# Side-chain swaps in an antibody Fv against a bacteriocin immunity protein

The target is a bacteriocin immunity protein from Lacticaseibacillus.

Target sequence: MDEKQAIIVKMLELQHLFGEQTDGTAQMIVLKIKQAIDKLASKRTQGMNIGPQVRSIGYFIRDEMREHHYQLTLEQQTVLLDMESKALDIERKFQPGLALSRIIPF

Starting Fv, numbered sequentially along each chain: VH: QVQLVQSGAEVKKPGASVKVSCKASGYTFEYYFINWVRQAPGQGLEWMGWILALIDDTNYAQKVQGRVTMTADTSTSTAYMDLRSLRSDDTAVYYCARSPPSASDLAFDVWGQGTTVTVSS VL: DIVMTQTPLSLSVTPGQPASISCKSSQSLLDSGGETLLYWYLQKPGQPPQLLIYKASNRFSGVPDRFSGSGSGTDFTLKISRVEAEDVGIYYCMQGNLDSATFGQGTKVEIK

The predicted pose of the binder on its target:
């Protein structure tokens, strides 16, 4: 399983965890993850596109936590952070000078 | 309602092939692993492998490596298990089973009804 | 290969009495993320298997609380606090990750 495929499996795992919930925020997260998966599963997508797709998911979730006091389960938080960390490692291979990319704390 | 429905019983001679189908409904088929598990008469369960249709990835149990091909058709939400060069000890009930997407976890949470394959001369 | 050994292979229980099934693995089932990849299934007569317990101790949705799983490392136990007629069947432990899955031989539970 290559690095892009491993990220897609992490996105599927995160989507599954939020998909167990029926609240509006969880439904929006599931949709954003679906959109990211669709883009990354395309044969035209290269490793450089992983970072932006993962950040779009992460920024949305953090906005919901700030604006609506949305709470993550420990499992959701763990999978999200692991996905973001792996995506950052992959992105640094394509842009070695990109020193400012980092995981935003909760 | 999440459901896996398998093709009907098969009777084969040694040396032939069999292709068992597993049609999924009630969830996004290509996002979940489909596992194949068989059970010989009066025996326990034996895992044969999995497919993840979204990325077209497979993994086969060592015992059946080289004789099995697992495929999927996302347009019909159907997984297939093709077992070749059949022997009498391939006589079993063949199950498909779904597992959630996980990098480490392989919980079979939904099972098909099973497909009896009989290999006899 | 990981070998999964169940004991006993057959168990005859008076209704309302407890039952205990042991499962021992040839290697630790603890993964790098701290999860224990051990599962329990029940196969009732004439039915496909059904998931009871995942990750050693978590009951699957809809499973009665009389079922409990415990253990760590290589030694695992499924307990039924009060056996009912509907609990008859063959119980399997399983270890599994994306590389491979292995079932125990099964424990047949009957009502006497």
């Amino acid at each position: 399983m290559d690095e892009k495929q491993a990220i897609i499996v992490k996105m599927l795992e995160l989507q599954h965890l939020f998909g167990e919930q029926t609240d509006g925020t969880a439904q929006m997260i599931v949709l954003k993850i679906k959109q990211a998966i669709d883009k990354l599963a395309s044969k035209r997508t290269q490793g450089m596109n992983i970072g932006p797709q993962v950040r779009s998911i992460g920024y949305f979730i953090r906005d919901e936590m700030r604006e609506h006091h949305y709470q993550l389960t420990l499992e959701q938080q763990t999978v999200l952070l692991d996905m973001e960390s792996k995506a950052l490692d992959i992105e640094r291979k394509f842009q070695p000078g990109l020193a400012l990319s980092r995981i935003i704390p909760f | 309602q999440v459901q896996l429905v398998q093709s009907g019983a098969e009777v084969k001679k040694p040396g032939a092939s069999v292709k068992v189908s597993c049609k999924a409904s009630g969830y996004t088929f290509e996002y979940y692993f489909i596992n194949w598990v068989r059970q010989a008469p009066g025996q326990g369960l034996e895992w044969m492998g999995w497919i993840l249709a979204l990325i077209d990835d497979t993994n086969y149990a060592q015992k059946v490596q080289g004789r099995v091909t697992m495929t999927a058709d996302t347009s019909t939400s159907t997984a297939y298990m093709d077992l070749r060069s059949l022997r009498s000890d391939d006589t079993a009930v063949y199950y498909c089973a779904r597992s959630p997407p996980s990098a480490s976890d392989l919980a079979f949470d939904v099972w098909g009804q099973g497909t009896t394959v009989t290999v006899s001369s | 290969d990981i070998v999964m050994t169940q004991t006993p292979l057959s168990l005859s229980v008076t209704p309302g009495q407890p039952a205990s099934i042991s499962c021992k693995s040839s290697q630790s089932l603890l993964d790098s993320g701290g999860e224990t990849l051990l599962y329990w299934y029940l196969q009732k007569p004439g039915q496909p298997p059904q998931l009871l317990i995942y990750k050693a101790s978590n009951r699957f949705s809809g499973v009665p609380d009389r079922f409990s799983g415990s253990g760590s490392g290589t030694d695992f136990t499924l307990k039924i606090s009060r056996v009912e007629a509907e609990d008859v069947g063959i119980y399997y432990c399983m270890q599994g990750n994306l590389d491979s899955a292995t079932f125990g031989q099964g424990t047949k539970v009957e009502i006497k």

Every structure and outcome described here comes from computational prediction, and none from measurement.

## VH Y31I

The first variant replaces a tyrosine in CDR-H1 with isoleucine. In the starting design, VH Y31 rests against target L12.

The variant ranks lower than the start, which remains the running best. It cannot be placed reliably on the target, so its contacts are unknown. Isoleucine is hydrophobic enough to partner a leucine, which suggests that this position needs something more particular to tyrosine.

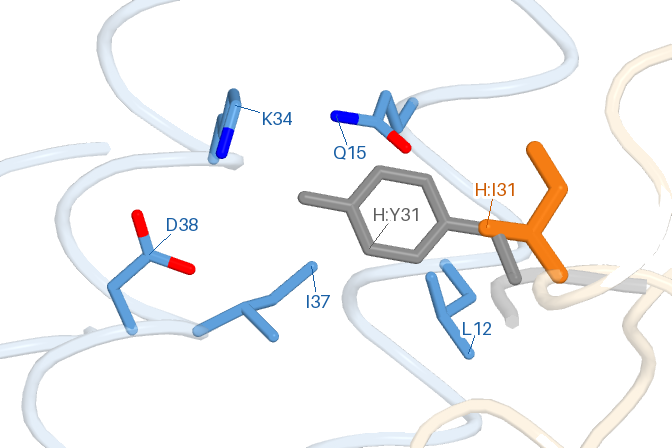
VH Y31I, with the old side chain in gray, the new one in orange, and target L12, Q15, K34, I37 and D38 in blue. Throughout, dashed lines are the polar contacts of just the one model drawn; the description keeps to bonds found in a majority of the models.

## VH P101Y

In CDR-H3, VH P101 nestles against L12, E13 and H16 of a target helix. This swap exchanges it for tyrosine.

The swap is predicted to be harmful, and proline stays. No dependable model of the complex emerges. Proline is compact and restricts the backbone, so tyrosine may both crowd the helix and loosen the loop.

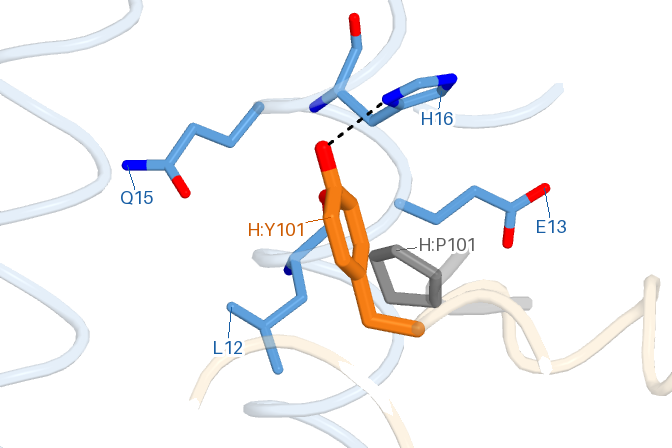
VH P101Y with target L12, E13, Q15 and H16.

## VH L52F

VH L52, in CDR-H2, only grazes target V9 and L12. Here it becomes phenylalanine.

By the score, this variant is inferior to the running best. Its position on the target is uncertain, but light contact need not mean spare room, and a rigid ring may not fit where leucine does.

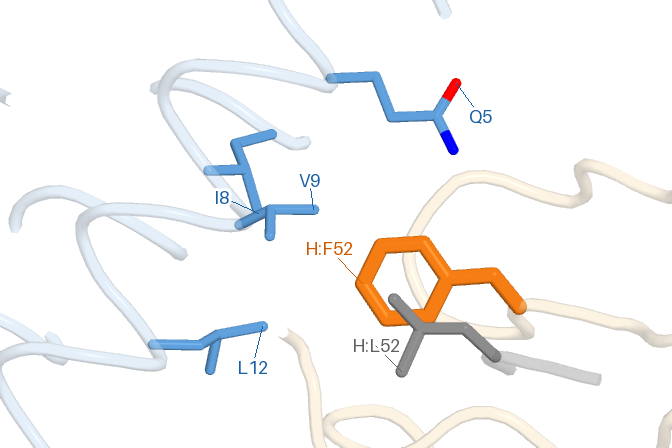
VH L52F with target Q5, I8, V9 and L12.

## VH Y32P

Proline takes the place of VH Y32, a CDR-H1 residue that lies against target H16 and forms a hydrogen bond with it.

The variant ranks lower than the running best, and the prediction settles on no clear arrangement. Proline has neither the aromatic ring nor the hydroxyl of tyrosine, and it may also distort the loop.

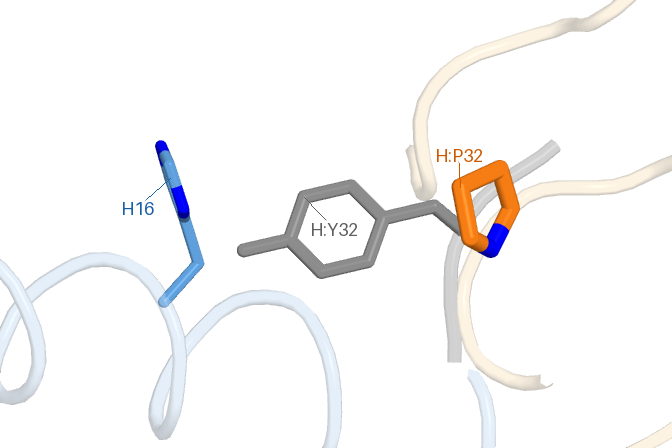
VH Y32P beside target H16.

## VH Y32Q

The same tyrosine, with its hydrogen bond and close contact to target H16, now becomes glutamine.

This swap is also predicted to be harmful and is set aside. The modelled complex is too uncertain to read. Since glutamine can form hydrogen bonds, the result hints that polarity alone cannot replace the shape and reach of tyrosine.

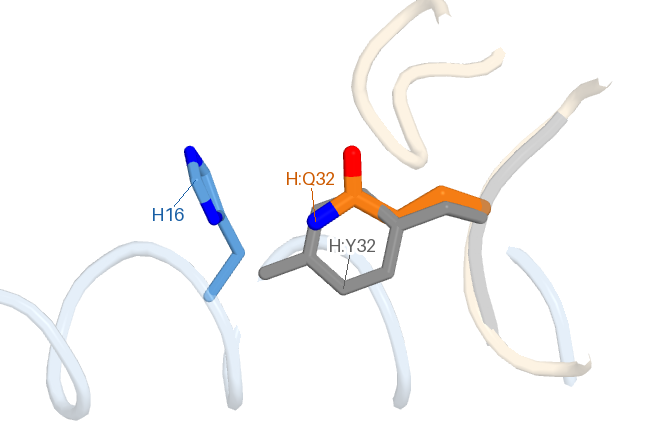
VH Y32Q beside target H16.

## VH S102N

VH S102 of CDR-H3 makes only light contact with target V9 and E13. The swap puts asparagine there.

The running best remains superior by the score. The variant gives no trustworthy contacts, though one possibility is that the larger amide fits poorly where the loop approaches the helix.

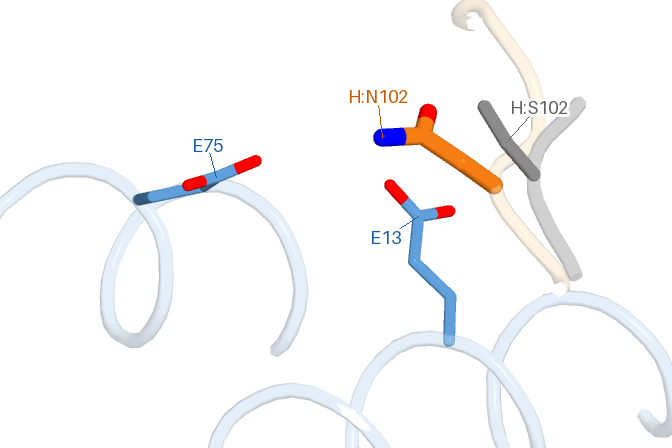
VH S102N with target E13 and E75.

## VH I55T and VH P100L

This variant combines threonine at VH 55 in CDR-H2 with leucine at VH 100 in CDR-H3. The original isoleucine leans on target Q5 and I8, while the proline brushes target H16.

The pair ranks lower than the running best, and neither swap is kept. No reliable complex is predicted. Threonine offers less hydrophobic surface and leucine removes a backbone restraint, so either or both could be responsible.

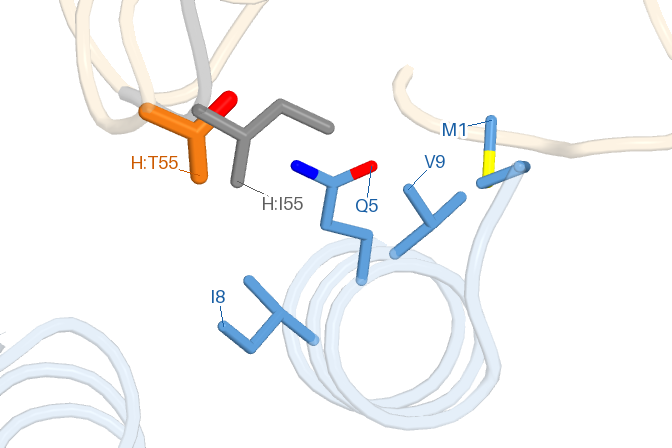
VH I55T with target M1, Q5, I8 and V9.

## VL G33R

VL G33, in CDR-L1, has no consistent contact with the target. It is exchanged for arginine.

This variant ranks far higher and becomes the running best. VL R33 forms salt bridges with target E13 and D82 and lies against target T78. Elsewhere, VH I55 and VH D57 now meet target M1, and VH I55 gains a backbone hydrogen bond to target Q5.

The likely reason for the gain is that a long, positive side chain reaches acidic residues that glycine cannot. The positive target K10 is also close, but the salt bridges appear to outweigh any repulsion.

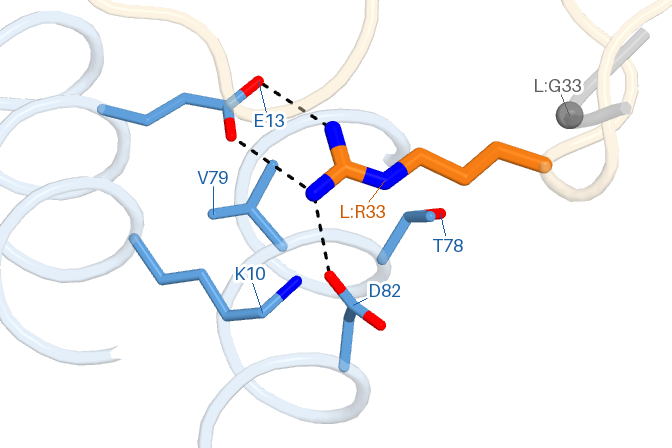
VL G33R with target K10, E13, T78, V79 and D82.

## VH Y32R

With VL R33 carried forward, arginine replaces VH Y32. In the running best, this tyrosine still lies against target H16 and is hydrogen-bonded to it.

The swap is predicted to be very harmful and is dropped. VH R32 only skims target H16, without the hydrogen bond. The contacts of CDR-H3 change too: VH P101 gains a backbone-to-backbone hydrogen bond with target E13, while VH A103 loses its backbone hydrogen bond to that residue.

Together with the proline and glutamine variants, this suggests that the histidine is best served by a flat ring bearing a hydrogen-bonding group.

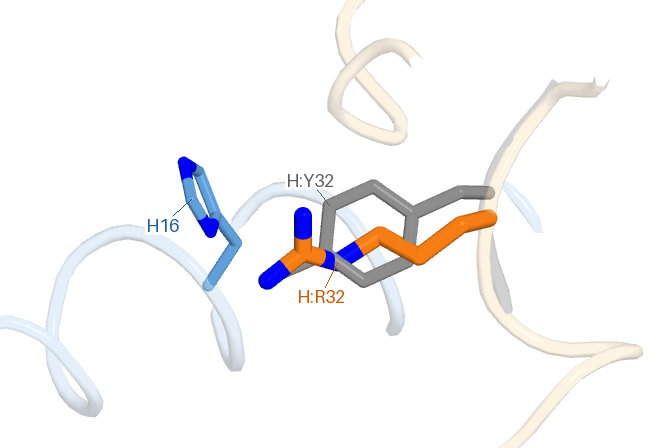
VH Y32R beside target H16.

## VH P101M

Methionine replaces VH P101, which sits against target L12, E13 and H16 in the running best.

The variant is far inferior by the score, and its placement on the target is unresolved. Methionine is hydrophobic but long and flexible, so it probably cannot reproduce the compact fit of proline or its hold on the loop.

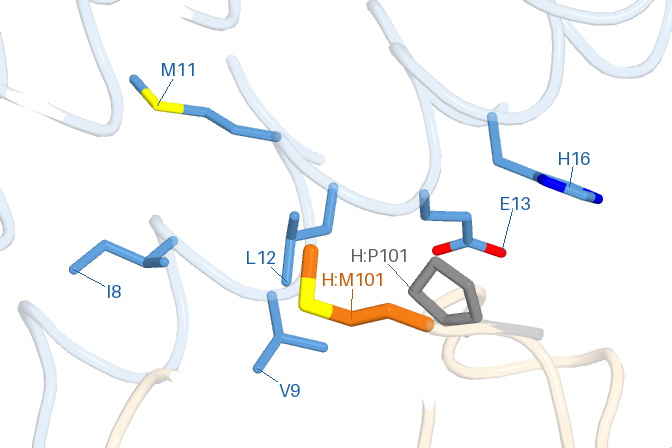
VH P101M, laid onto the earlier design's pose, with target I8, V9, M11, L12, E13 and H16.

## VH P101Y in the presence of VL R33

Tyrosine is placed at VH 101 again, now in the design containing VL R33. The proline it replaces touches target L12, E13 and H16.

The variant ranks far lower than the running best, with no dependable pose. The light-chain arginine evidently does not make this swap tolerable. Both tyrosine and methionine point to a need for small size, backbone rigidity or both.

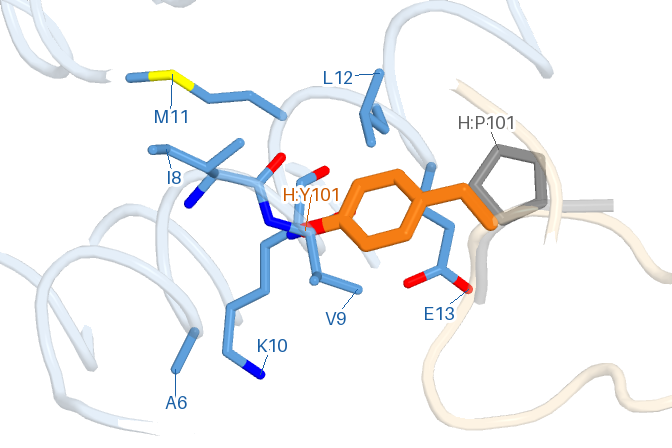
VH P101Y, laid onto the earlier design's pose, with target residues including V9, K10, L12 and E13.

## VH Y31F and VL R33W

VH Y31, which contacts target L12, becomes phenylalanine, and VL R33 becomes tryptophan. The arginine forms salt bridges with target E13 and D82, touches target T78 and lies near target K10.

Together the swaps are predicted to be very harmful, so the running best is unchanged. The new contacts cannot be read with confidence. Tryptophan cannot form salt bridges and phenylalanine lacks a hydroxyl, but this variant does not separate those effects.

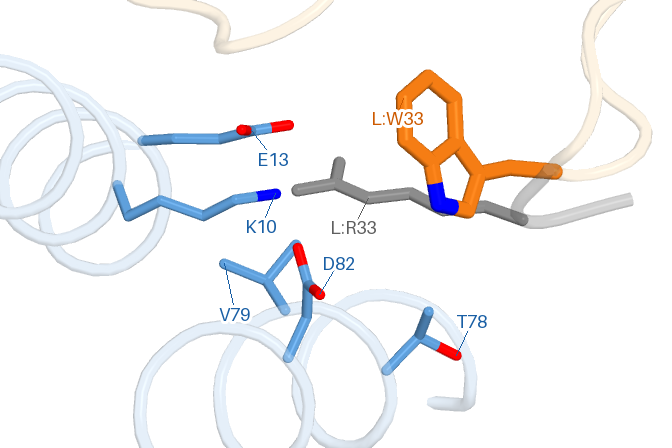
VL R33W with target K10, E13, T78, V79 and D82.

## VH Y31F

Phenylalanine now replaces VH Y31, the neighbor of target L12, while VL R33 stays in place.

The variant is far inferior to the running best by the score. VH F31 still rests against target L12, so the contacts do not explain the loss. Both phenylalanine and isoleucine lack the tyrosine hydroxyl, which may matter in a way the contacts miss. Because this swap is so costly alone, the preceding result cannot be assigned to VL R33W.

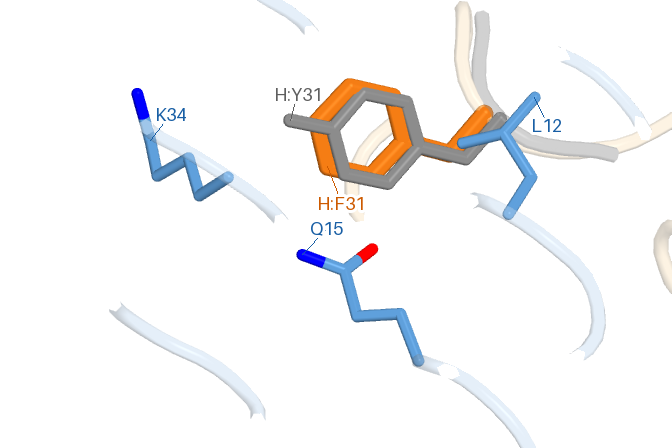
VH Y31F with target L12, Q15 and K34.

## VH D57L and VL E35H

VH D57 in CDR-H2, which touches M1 in a target loop, becomes leucine. VL E35 in CDR-L1, which has no persistent target contact, becomes histidine.

The variant ranks higher, and both swaps enter the running best. VH L57 keeps the contact with target M1, and VL H35 just reaches target E75. VH L52 now fits against target L12, while VH I55 loses its contact with target M1 and its backbone hydrogen bond to target Q5.

Leucine plausibly suits a methionine side chain better than aspartate does, and removing a glutamate near target E75 may ease repulsion. Neither swap is tested alone, so the credit belongs to the pair.

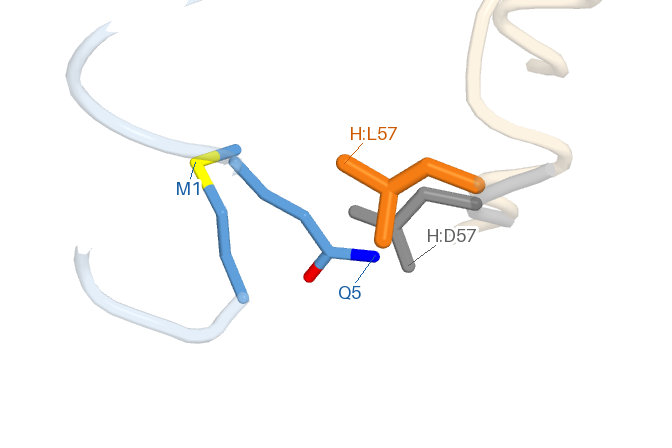
VH D57L with target M1 and Q5.

## VH S102G

In the running best, VH S102 forms a hydrogen bond with target E13. A swap to glycine removes its side chain.

The variant ranks far lower, and serine is retained. VH G102 makes only faint contact with target E13, and the hydrogen bond is gone. Glycine may also make the loop more mobile. Given the earlier asparagine result, the position seems to favor a side chain that is both small and able to donate a hydrogen bond.

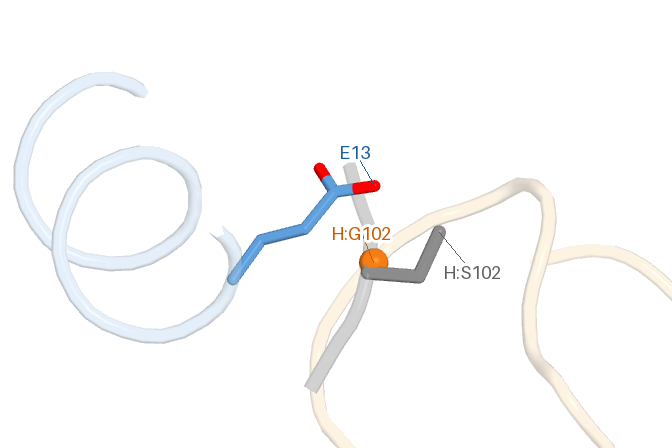
VH S102G beside target E13.

## VH A103S

VH A103, in CDR-H3, forms a backbone hydrogen bond with target E13 in the running best. A swap to serine adds a hydroxyl to its side chain.

The swap is predicted to be helpful and is carried forward. VH S103 keeps the backbone bond and adds a side-chain hydrogen bond to the same glutamate. The gain probably comes from supplying the carboxylate with a donor at little cost in bulk.

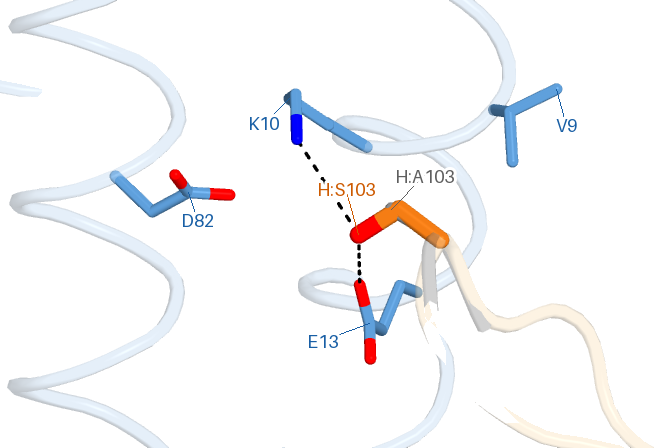
VH A103S with target V9, K10, E13 and D82.

## VH D57L, VH A103S, VL G33R and VL E35H together

The best design overall carries these four swaps. It ranks far higher than the start, and its interface is predicted with confidence.

Final Fv: VH: QVQLVQSGAEVKKPGASVKVSCKASGYTFEYYFINWVRQAPGQGLEWMGWILALIDLTNYAQKVQGRVTMTADTSTSTAYMDLRSLRSDDTAVYYCARSPPSSSDLAFDVWGQGTTVTVSS VL: DIVMTQTPLSLSVTPGQPASISCKSSQSLLDSRGHTLLYWYLQKPGQPPQLLIYKASNRFSGVPDRFSGSGSGTDFTLKISRVEAEDVGIYYCMQGNLDSATFGQGTKVEIK

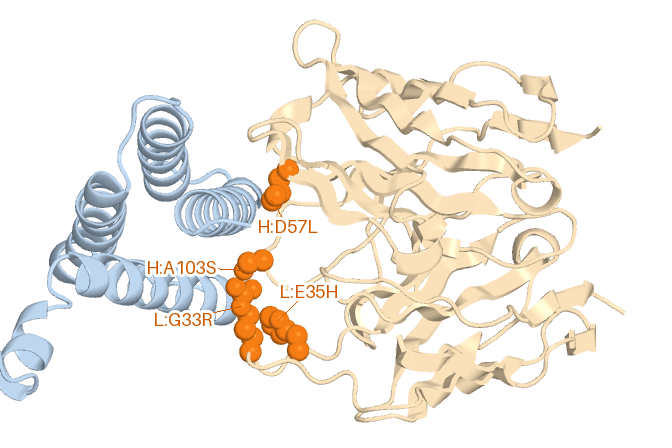
The whole final complex, with the target in pale blue, the binder in pale orange and the side chains that differ from the start as orange spheres.

## What this target wants from a binder

The predictions favor a binder that surrounds target E13 with complementary groups. Arginine at VL 33 pairs with target E13 and D82, while serines at VH 102 and VH 103 supply hydrogen bonds to that glutamate from small side chains.

Around target L12 and H16, they favor particular shapes. VH P101 fits against the helix, VH Y31 covers target L12 and Q15, and VH Y32 meets target H16 with both close contact and a hydrogen bond, alongside VH P100.

Aliphatic side chains in CDR-H2 complete the modelled interface: VH L52 and VH L54 against target L12, VH I55 against target Q5 and I8, and VH L57 against target M1. The evidence for individual residues is weaker here, since VH L54 is never varied, VH I55 changes only alongside VH P100, and VH L57 is favored only together with VL H35.

The predictions argue against replacing either CDR-H1 tyrosine, even with phenylalanine at VH 31. They also disfavor phenylalanine at VH 52, large side chains at VH 101, and either removing or enlarging the serine side chain at VH 102.